# Fitting a minibinder to an anti-sigma regulatory factor

How can a small protein cover exposed hydrocarbon while also satisfying the charges and backbone groups around it? That is the problem at this site on a Hyphomicrobium anti-sigma regulatory factor (a Ser/Thr protein kinase), where helices meet a glycine-rich loop.

Target sequence: MKFAGQISLQPTPSDVTRLNAWLDRTFVESRIEKSLAADLKLCLNEIVANLISYGLKDRAGPFISIDINLQPGCAKATVRDNGAYFDIREWPLPKDRDLMSGEPGGFGVALIRERASRIDYAREGEFNRLDIACEG

Starting binder, 65 residues in three helices: MTKKELIEEIKKAYKKGNWKKTLELMKKFLLEFGYITEDEIPPYGPYGSSQDIKKVVIEKIKEEL

Predicted structure:
Amino acid sequence: MKFAGQISLQPTPSDVTRLNAWLDRTFVESRIEKSLAADLKLCLNEIVANLISYGLKDRAGPFISIDINLQPGCAKATVRDNGAYFDIREWPLPKDRDLMSGEPGGFGVALIRERASRIDYAREGEFNRLDIACEG
Amino acid sequence: MTKKELIEEIKKAYKKGNWKKTLELMKKFLLEFGYITEDEIPPYGPYGSSQDIKKVVIEKIKEEL
């Protein structure tokens, strides 16, 4: 029932597709709870979208490495990237909470912080390390 | 649920900070009224994230004005 896996990707649409195909296979093989799988998949996609849009934009030689560890009641991921400092725990959540205000950003981070039971961040030299857990 | 009623539910969920519910309602809105197909829901198709879905929802609501 325990599963550990790793995938490396470039911040491109084709690699986002490849990531999600890999996640879907991995969740089936691990037999992880469907709700935890959905939450981890949502979190990972929002994290990668932030890297594509902000953290790795214009970065030479960009990369993303994702390690996952799945066990009953707990789905974990570690995301490493070579982008600029970006601690999602510090990012502002939507302030006025008015959908029509046009306030950019914040929704993806709000989703991550709502669905993950634990978020840890570290800057390791030139790399970001983000650890997330979704727990049942 | 009418289009107007669903729009109000989206605004209400967003204001409450019920983020997962908000995303679910946004997807329902886009699918039910034919703005996107099931193949276009993230992570598939041209919409890679919740921010992209939010953008489209806002555009479609403005068109109702």
């Amino acid at each position: 029932m325990k599963f550990a896996g790793q995938i490396s990707l470039q911040p491109t649409p084709s690699d986002v597709t490849r990531l999600n195909a890999w996640l879907d296979r991995t969740f089936v093989e691990s037999r992880i709870e469907k709700s935890l799988a959905a939450d981890l998949k949502l979190c990972l996609n929002e994290i990668v979208a932030n890297l594509i849009s902000y953290g790795l934009k214009d970065r030479a030689g960009p990369f993303i490495s994702i390690d996952i560890n799945l066990q009953p009641g707990c789905a974990k991921a570690t995301v490493r990237d070579n982008g600029a400092y970006f601690d999602i725990r510090e990012w502002p959540l939507p302030k006025d909470r008015d959908l029509m205000s046009g306030e950019p950003g914040g929704f993806g981070v709000a989703l991550i912080r709502e669905r993950a039971s634990r978020i840890d961040y570290a800057r390791e030299g030139e790399f970001n390390r983000l650890d997330i857990a979704c727990e049942g | 649920m009418t289009k107007k009623e669903l729009i109000e539910e989206i605004k209400k969920a967003y204001k409450k900070g019920n983020w997962k519910k908000t995303l679910e309602l946004m997807k329902k809105f886009l699918l039910e009224f034919g703005y996107i197909t099931e193949d276009e829901i993230p992570p598939y198709g041209p919409y890679g994230s919740s921010q992209d879905i939010k953008k489209v929802v806002i555009e479609k609501i403005k068109e109702e004005l």

All structures here are predicted, and the binding outcomes are computed from them rather than measured. Every edit is in the binder, and each mutant is compared with the parent sequence, the best design so far.

## Tyr14→Lys/Leu23→Ala

What happens without the ring of Tyr14, which lies against target Pro94, Arg97, Asp98, Leu99 and Phe107, and the bulk of Leu23, which meets target Phe107 and Leu111?

Predicted affinity falls steeply, and no reliable pose emerges. Losing nonpolar surface from two helices is a plausible cause.

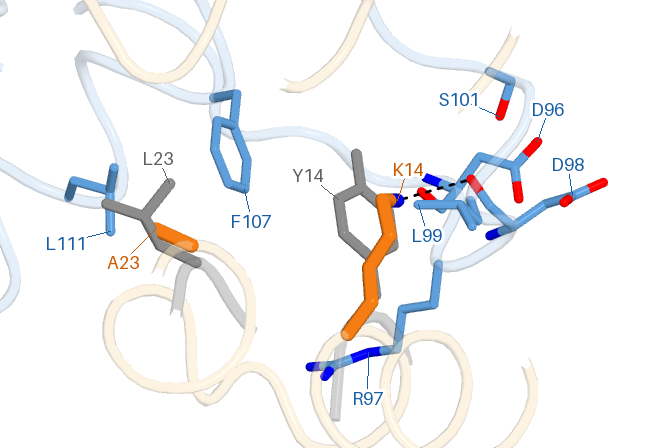
Tyr14→Lys/Leu23→Ala near target Arg97, Leu99, Phe107 and Leu111, with old side chains gray, new ones orange and target residues blue. These views use one predicted model apiece and draw its polar contacts as dashes; the text goes by what most predictions agree on, which may be fewer bonds.

## Tyr14→Asp/Ile58→Trp

Can aspartate take over the same tyrosine's contacts while tryptophan replaces Ile58, which rests on target Leu99 and Met100?

This mutant ranks far worse, and its placement is uncertain. A short carboxylate probably covers the loop poorly, though the tryptophan may contribute.

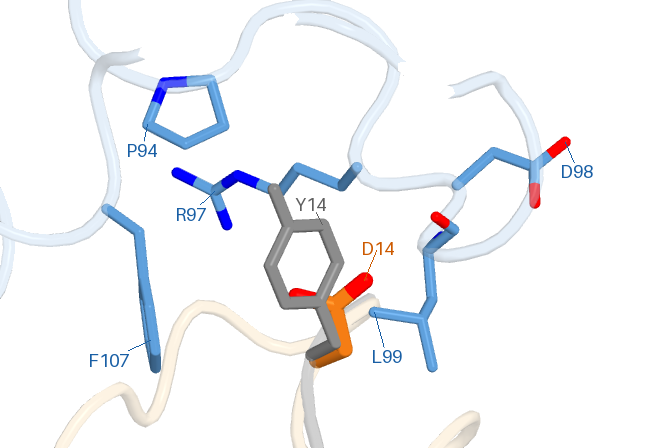
Tyr14→Asp, overlaid on the parent's pose, with target Pro94, Arg97 and Leu99.

## Leu23→Phe/Lys62→Tyr

Do rings help at Leu23, against target Phe107 and Leu111, and at Lys62, against target Met100?

Predicted affinity is essentially unchanged, so the parent sequence stays. Phe23 also reaches target Leu42, and Tyr62 hydrogen-bonds to the Met100 backbone. Both rings apparently fit, without net benefit.

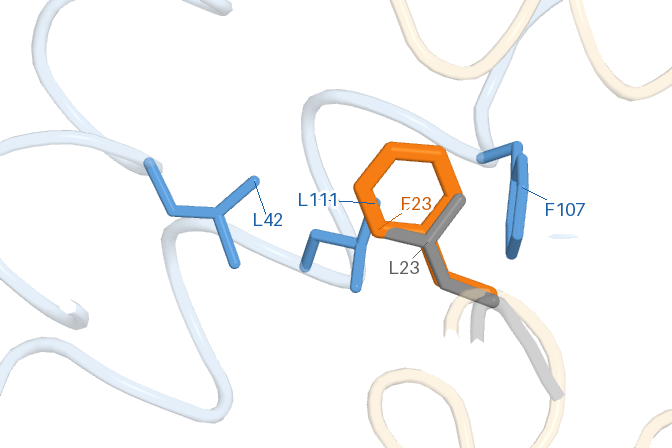
Leu23→Phe with target Leu42, Phe107 and Leu111.

## Ile10→Phe/Lys11→Ala/Ile58→Trp

Ile10 grazes target Leu99, Lys11 leans on target Met100, and Ile58 touches both. How does redistributing their bulk work out?

The mutant comes out far behind in the prediction. Phe10 settles on Leu99, but Trp58 leaves it, and binder residues 11 and 62 lose Met100. Poorer enclosure of that methionine may be responsible.

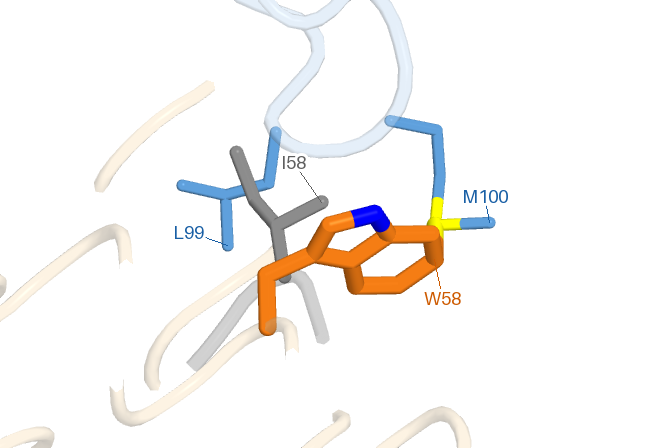
Ile58→Trp with target Leu99 and Met100.

## Gln51→Glu

Gln51, in helix 3, only brushes target Pro104, Gly105 and Phe107. What does a negative charge do here?

Predicted affinity rises, and this mutant becomes the parent sequence. Glu51 packs against Gly105 and hydrogen-bonds to the backbones of Gly105 and Phe107. Glycine-rich loops often expose backbone NH groups, which likely suit the carboxylate.

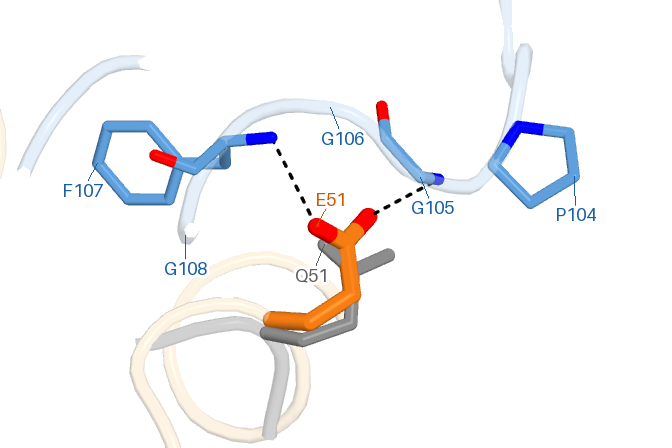
Gln51→Glu with target residues Pro104 through Gly108.

## Lys11→Gly/Leu23→Phe/Met26→Gly

What if glycines replace Lys11, on target Met100, and Met26, on target Phe107, while Leu23 grows beside Phe107 and Leu111?

Predicted affinity decreases sharply. Phe23 again reaches target Leu42, but neither glycine holds a contact. Since Phe23 is tolerated in an earlier mutant, suspicion falls on the glycines, which remove packing and tend to destabilize helices.

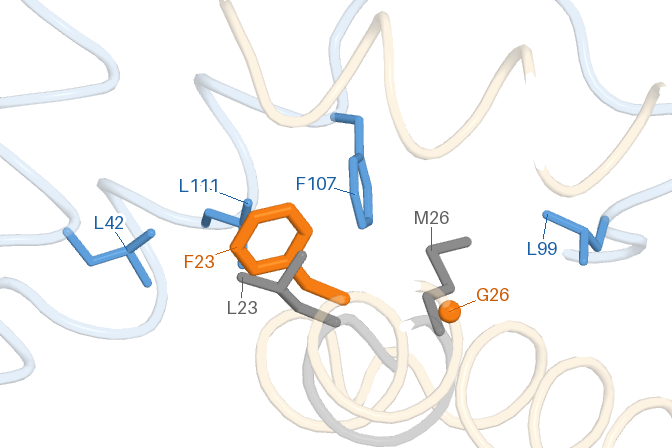
Leu23→Phe/Met26→Gly with target Leu42, Leu99, Phe107 and Leu111.

## Glu51→Gln/Ile58→Tyr

Glu51 bonds to the target's glycine-rich loop, and Ile58 covers target Leu99 and Met100. How do an amide and a phenol compare?

The mutant ranks worse. Gln51 merely skims the loop, while Tyr58 trades Leu99 for target Gly102. Undoing the glutamate could explain the decline, leaving tyrosine's effect unclear.

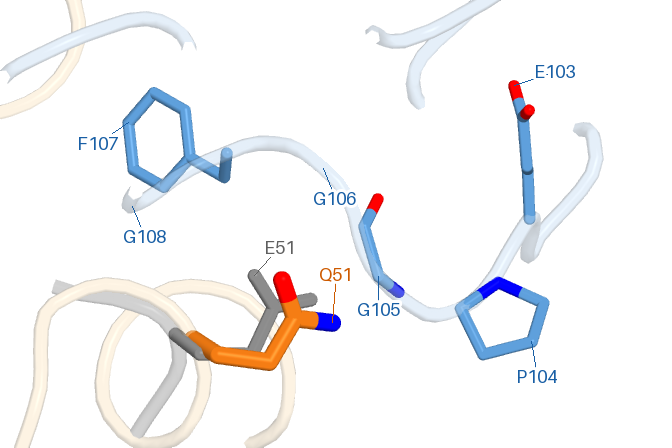
Glu51→Gln with target residues Glu103 through Gly108.

## Trp19→Phe/Pro43→Glu/Ile58→Lys

Trp19 spans target Pro94, Arg97, Phe107, Ala110, Leu111 and Glu114. Pro43 meets target Asn20 and Asn45, and Ile58 meets target Leu99 and Met100. What do a smaller ring and two charges bring?

This combination comes out behind in the prediction. Glu43 forms a salt bridge with target Lys41, and Lys58 bonds to the backbone of target Gly102, but Phe19 misses Pro94. Exposed polar gains may not repay the lost packing.

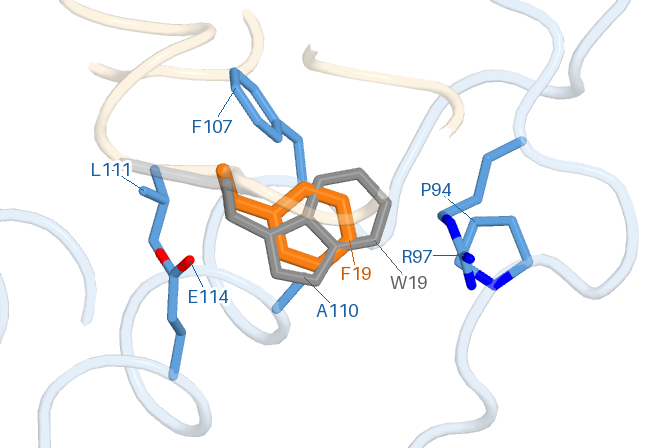
Trp19→Phe with target Pro94, Arg97, Phe107 and Glu114.

## Ser50→Phe/Lys54→Phe

Ser50 hydrogen-bonds to target Glu46 and touches target Phe107, while Lys54 lies along target Leu99 and Phe107. Is there room for two phenylalanines?

Predicted affinity falls a long way. Phe50 meets target Leu42, Glu46 and Leu111 but loses Phe107 and the side-chain hydrogen bond. Phe54 keeps the lysine's partners. Crowding at position 50 is one possible cause.

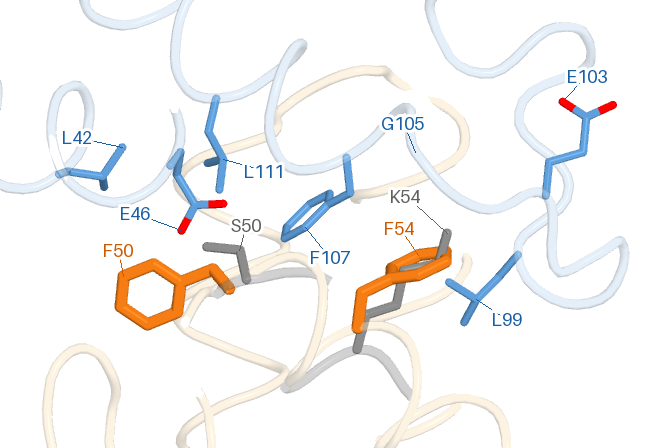
Ser50→Phe/Lys54→Phe with target Leu42, Glu46, Leu99 and Phe107.

## Lys11→Met/Met26→Leu/Glu51→Leu

How do nonpolar replacements fare at Lys11, on target Met100, Met26, on target Phe107, and Glu51, bonded to the target's loop backbone?

The mutant ranks much worse. Met11 shifts to target Leu99 and Leu26 keeps Phe107, but Leu51 cannot hydrogen-bond through its side chain, a likely cost. Binder Trp19 also loses its backbone bond to target Glu114.

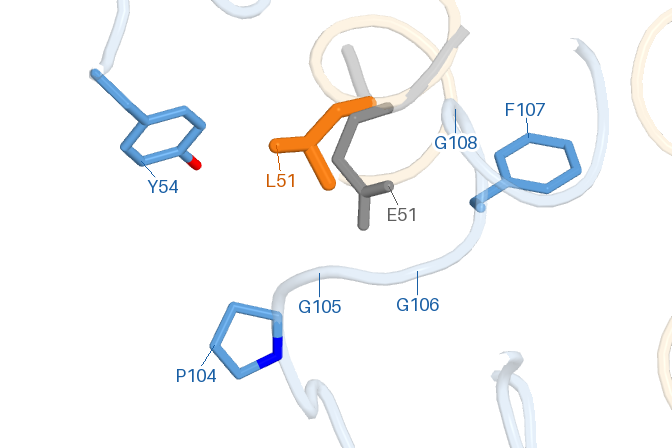
Glu51→Leu with target Tyr54, Gly105 and Phe107.

## Tyr44→Pro/Ser50→Ala

Tyr44 touches target Asn20 and hydrogen-bonds to target Asp24, while Ser50 bonds to target Glu46 beside Phe107. What follows when both hydroxyls go?

Predicted affinity increases, and both edits enter the parent sequence. Pro44 sits against target Pro13, Val16 and Thr17, and Ala50 retains Phe107 and the backbone bond to Glu46. Proline may stiffen the binder's loop and alanine may steady its helix, but their shares are unknown.

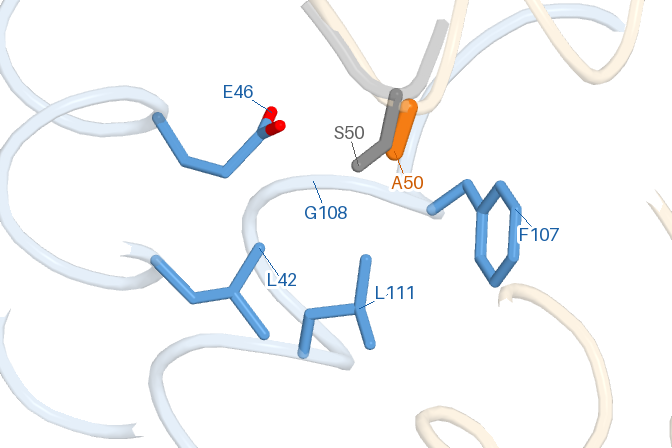
Ser50→Ala with target Glu46, Phe107 and Leu111.

## Trp19→Phe/Pro44→Tyr

Trp19 reaches from target Pro94 to Glu114, and Pro44 rests on target Pro13, Val16 and Thr17. Can phenylalanine and tyrosine stand in?

Predicted affinity decreases. Phe19 again misses Pro94, and Tyr44 gives up Pro13 and Val16, touching target Thr17 and Asn20. Either loss of nonpolar contact could matter.

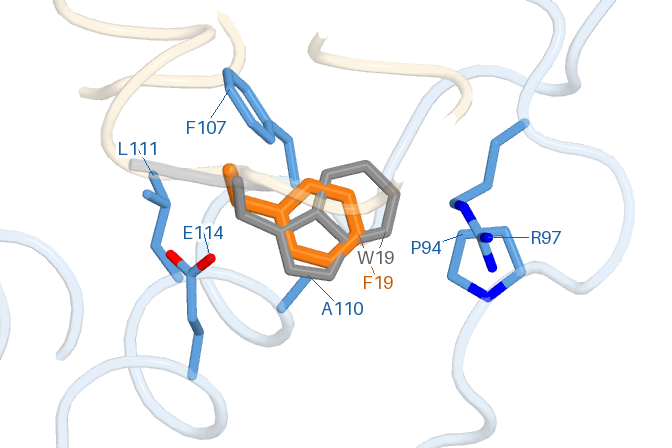
Trp19→Phe with target Pro94, Phe107, Leu111 and Glu114.

## Ile10→Leu/Ser49→Asp/Glu51→Asp

Ile10 lightly touches target Leu99, Ser49 grazes target Glu46 and Ala49, and Glu51 bonds to target Gly105. What do an isomer and two aspartates change?

The mutant comes out well behind in the prediction. Leu10 stays peripheral, and Asp51 still finds backbone partners in target Phe107 and Gly108. Asp49, however, sits near the like charge of Glu46, so repulsion is a reasonable suspect.

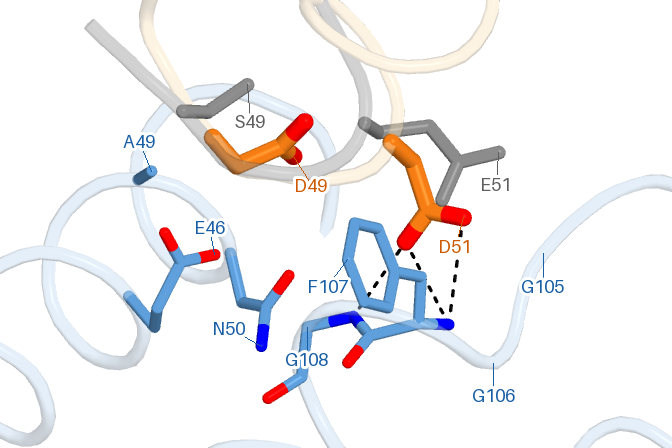
Glu51→Asp/Ser49→Asp with target Glu46, Ala49, Phe107 and Gly108.

## Tyr14→Leu/Glu51→Ile/Lys54→Phe

Tyr14 covers target Pro94 and Arg97 through Leu99, Glu51 bonds to target Gly105, and Lys54 bonds to the backbone of target Glu103 while touching Leu99 and Phe107. Is hydrocarbon enough at all three?

Predicted affinity falls heavily, with no dependable pose. Removing a broad ring and two hydrogen-bonding side chains probably sacrifices too much at once.

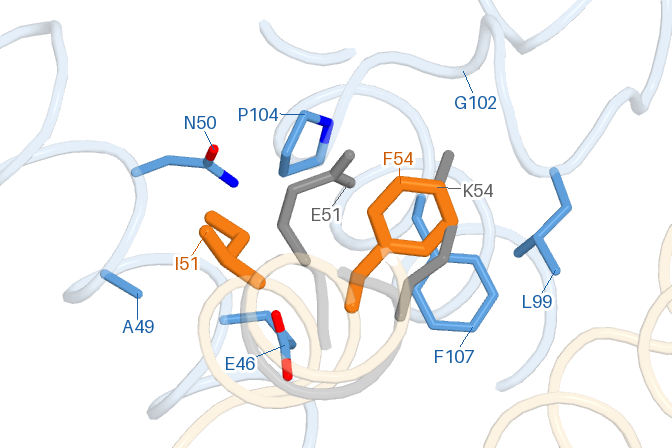
Glu51→Ile/Lys54→Phe with target Glu46, Leu99, Pro104 and Phe107.

## Lys15→Tyr/Ala50→Val/Ile61→Asp

Lys15 brushes target Arg97, Ala50 sits by target Glu46 and Phe107, and Ile61 rests on target Met100. How are a ring, a branch and an acid received?

The mutant ranks far worse and cannot be placed with confidence. Valine may crowd position 50, and aspartate is a poor partner for methionine, but neither effect is isolated.

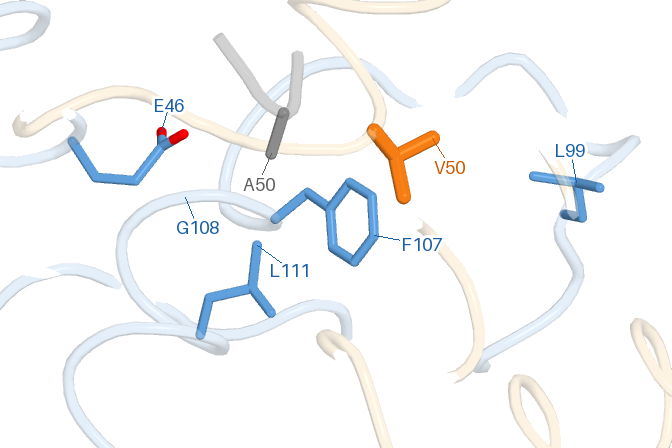
Ala50→Val, overlaid on the parent's pose, with target Glu46, Phe107 and Leu111.

## Glu24→Asp/Ile36→Val/Pro42→Thr

Binder Glu24, Ile36 and Pro42 have no lasting contact with the target. Does editing them matter?

The mutant comes out ahead in the prediction and becomes the parent sequence. The new residues make no steady contact either. Binder Lys20 gains target Leu42, loses its salt bridge with target Asp39 and is no longer close to the like charge of target Arg115. These shifts do not clearly explain the gain.

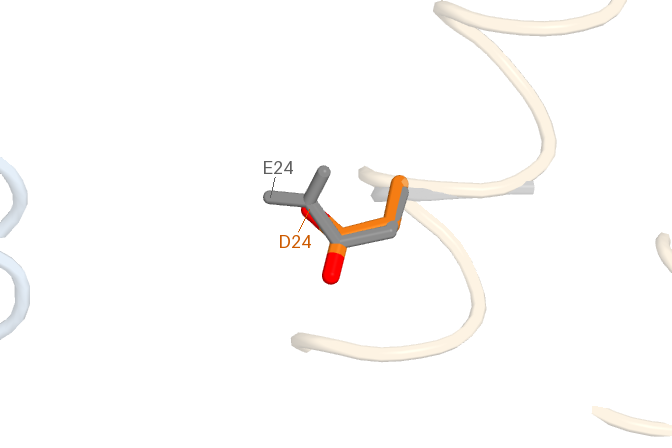
Glu24→Asp, with no target residue near enough to be drawn.

## What this target wants from a binder

The best design carries Glu24→Asp/Ile36→Val/Pro42→Thr/Tyr44→Pro/Ser50→Ala/Gln51→Glu. It ranks far better than the start and has a confidently predicted interface.

Final binder: MTKKELIEEIKKAYKKGNWKKTLDLMKKFLLEFGYVTEDEITPPGPYGSAEDIKKVVIEKIKEEL

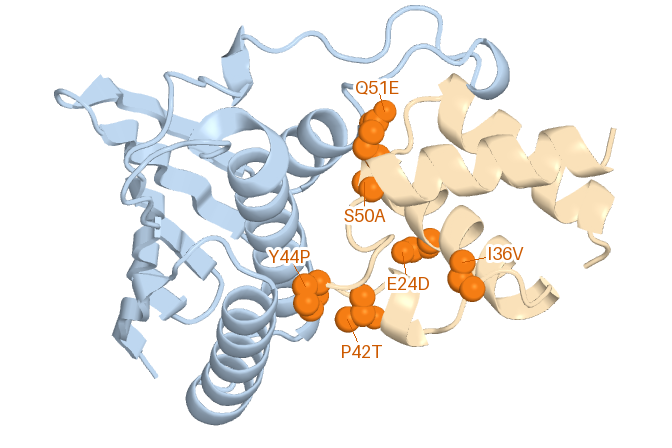
The final complex, with the target pale blue, the binder pale orange and side chains that differ from the start as orange spheres.

The predictions favor broad aromatics at binder Tyr14 and Trp19, which cover target Pro94 and Arg97. Trp19, Thr22, Leu23 and Met26 gather around target Phe107, with phenylalanine also tolerated at 23. Binder Lys11, Ile58, Ile61 and Lys62 supply aliphatic packing for target Leu99 and Met100.

At the target's glycine-rich loop, the predictions favor binder Glu51, the only edit tested alone, alongside Lys54, which combines packing with a backbone hydrogen bond. They also favor a small residue at binder position 50, with alanine there paired with Pro44 against target Pro13 and Val16.

The things to avoid are inferred from combined edits: replacing Tyr14, shrinking Trp19, glycines at helical contacts, bulk at 50, large rings at 58, hydrocarbon at 51 or 54, and acids facing target Glu46 or Met100.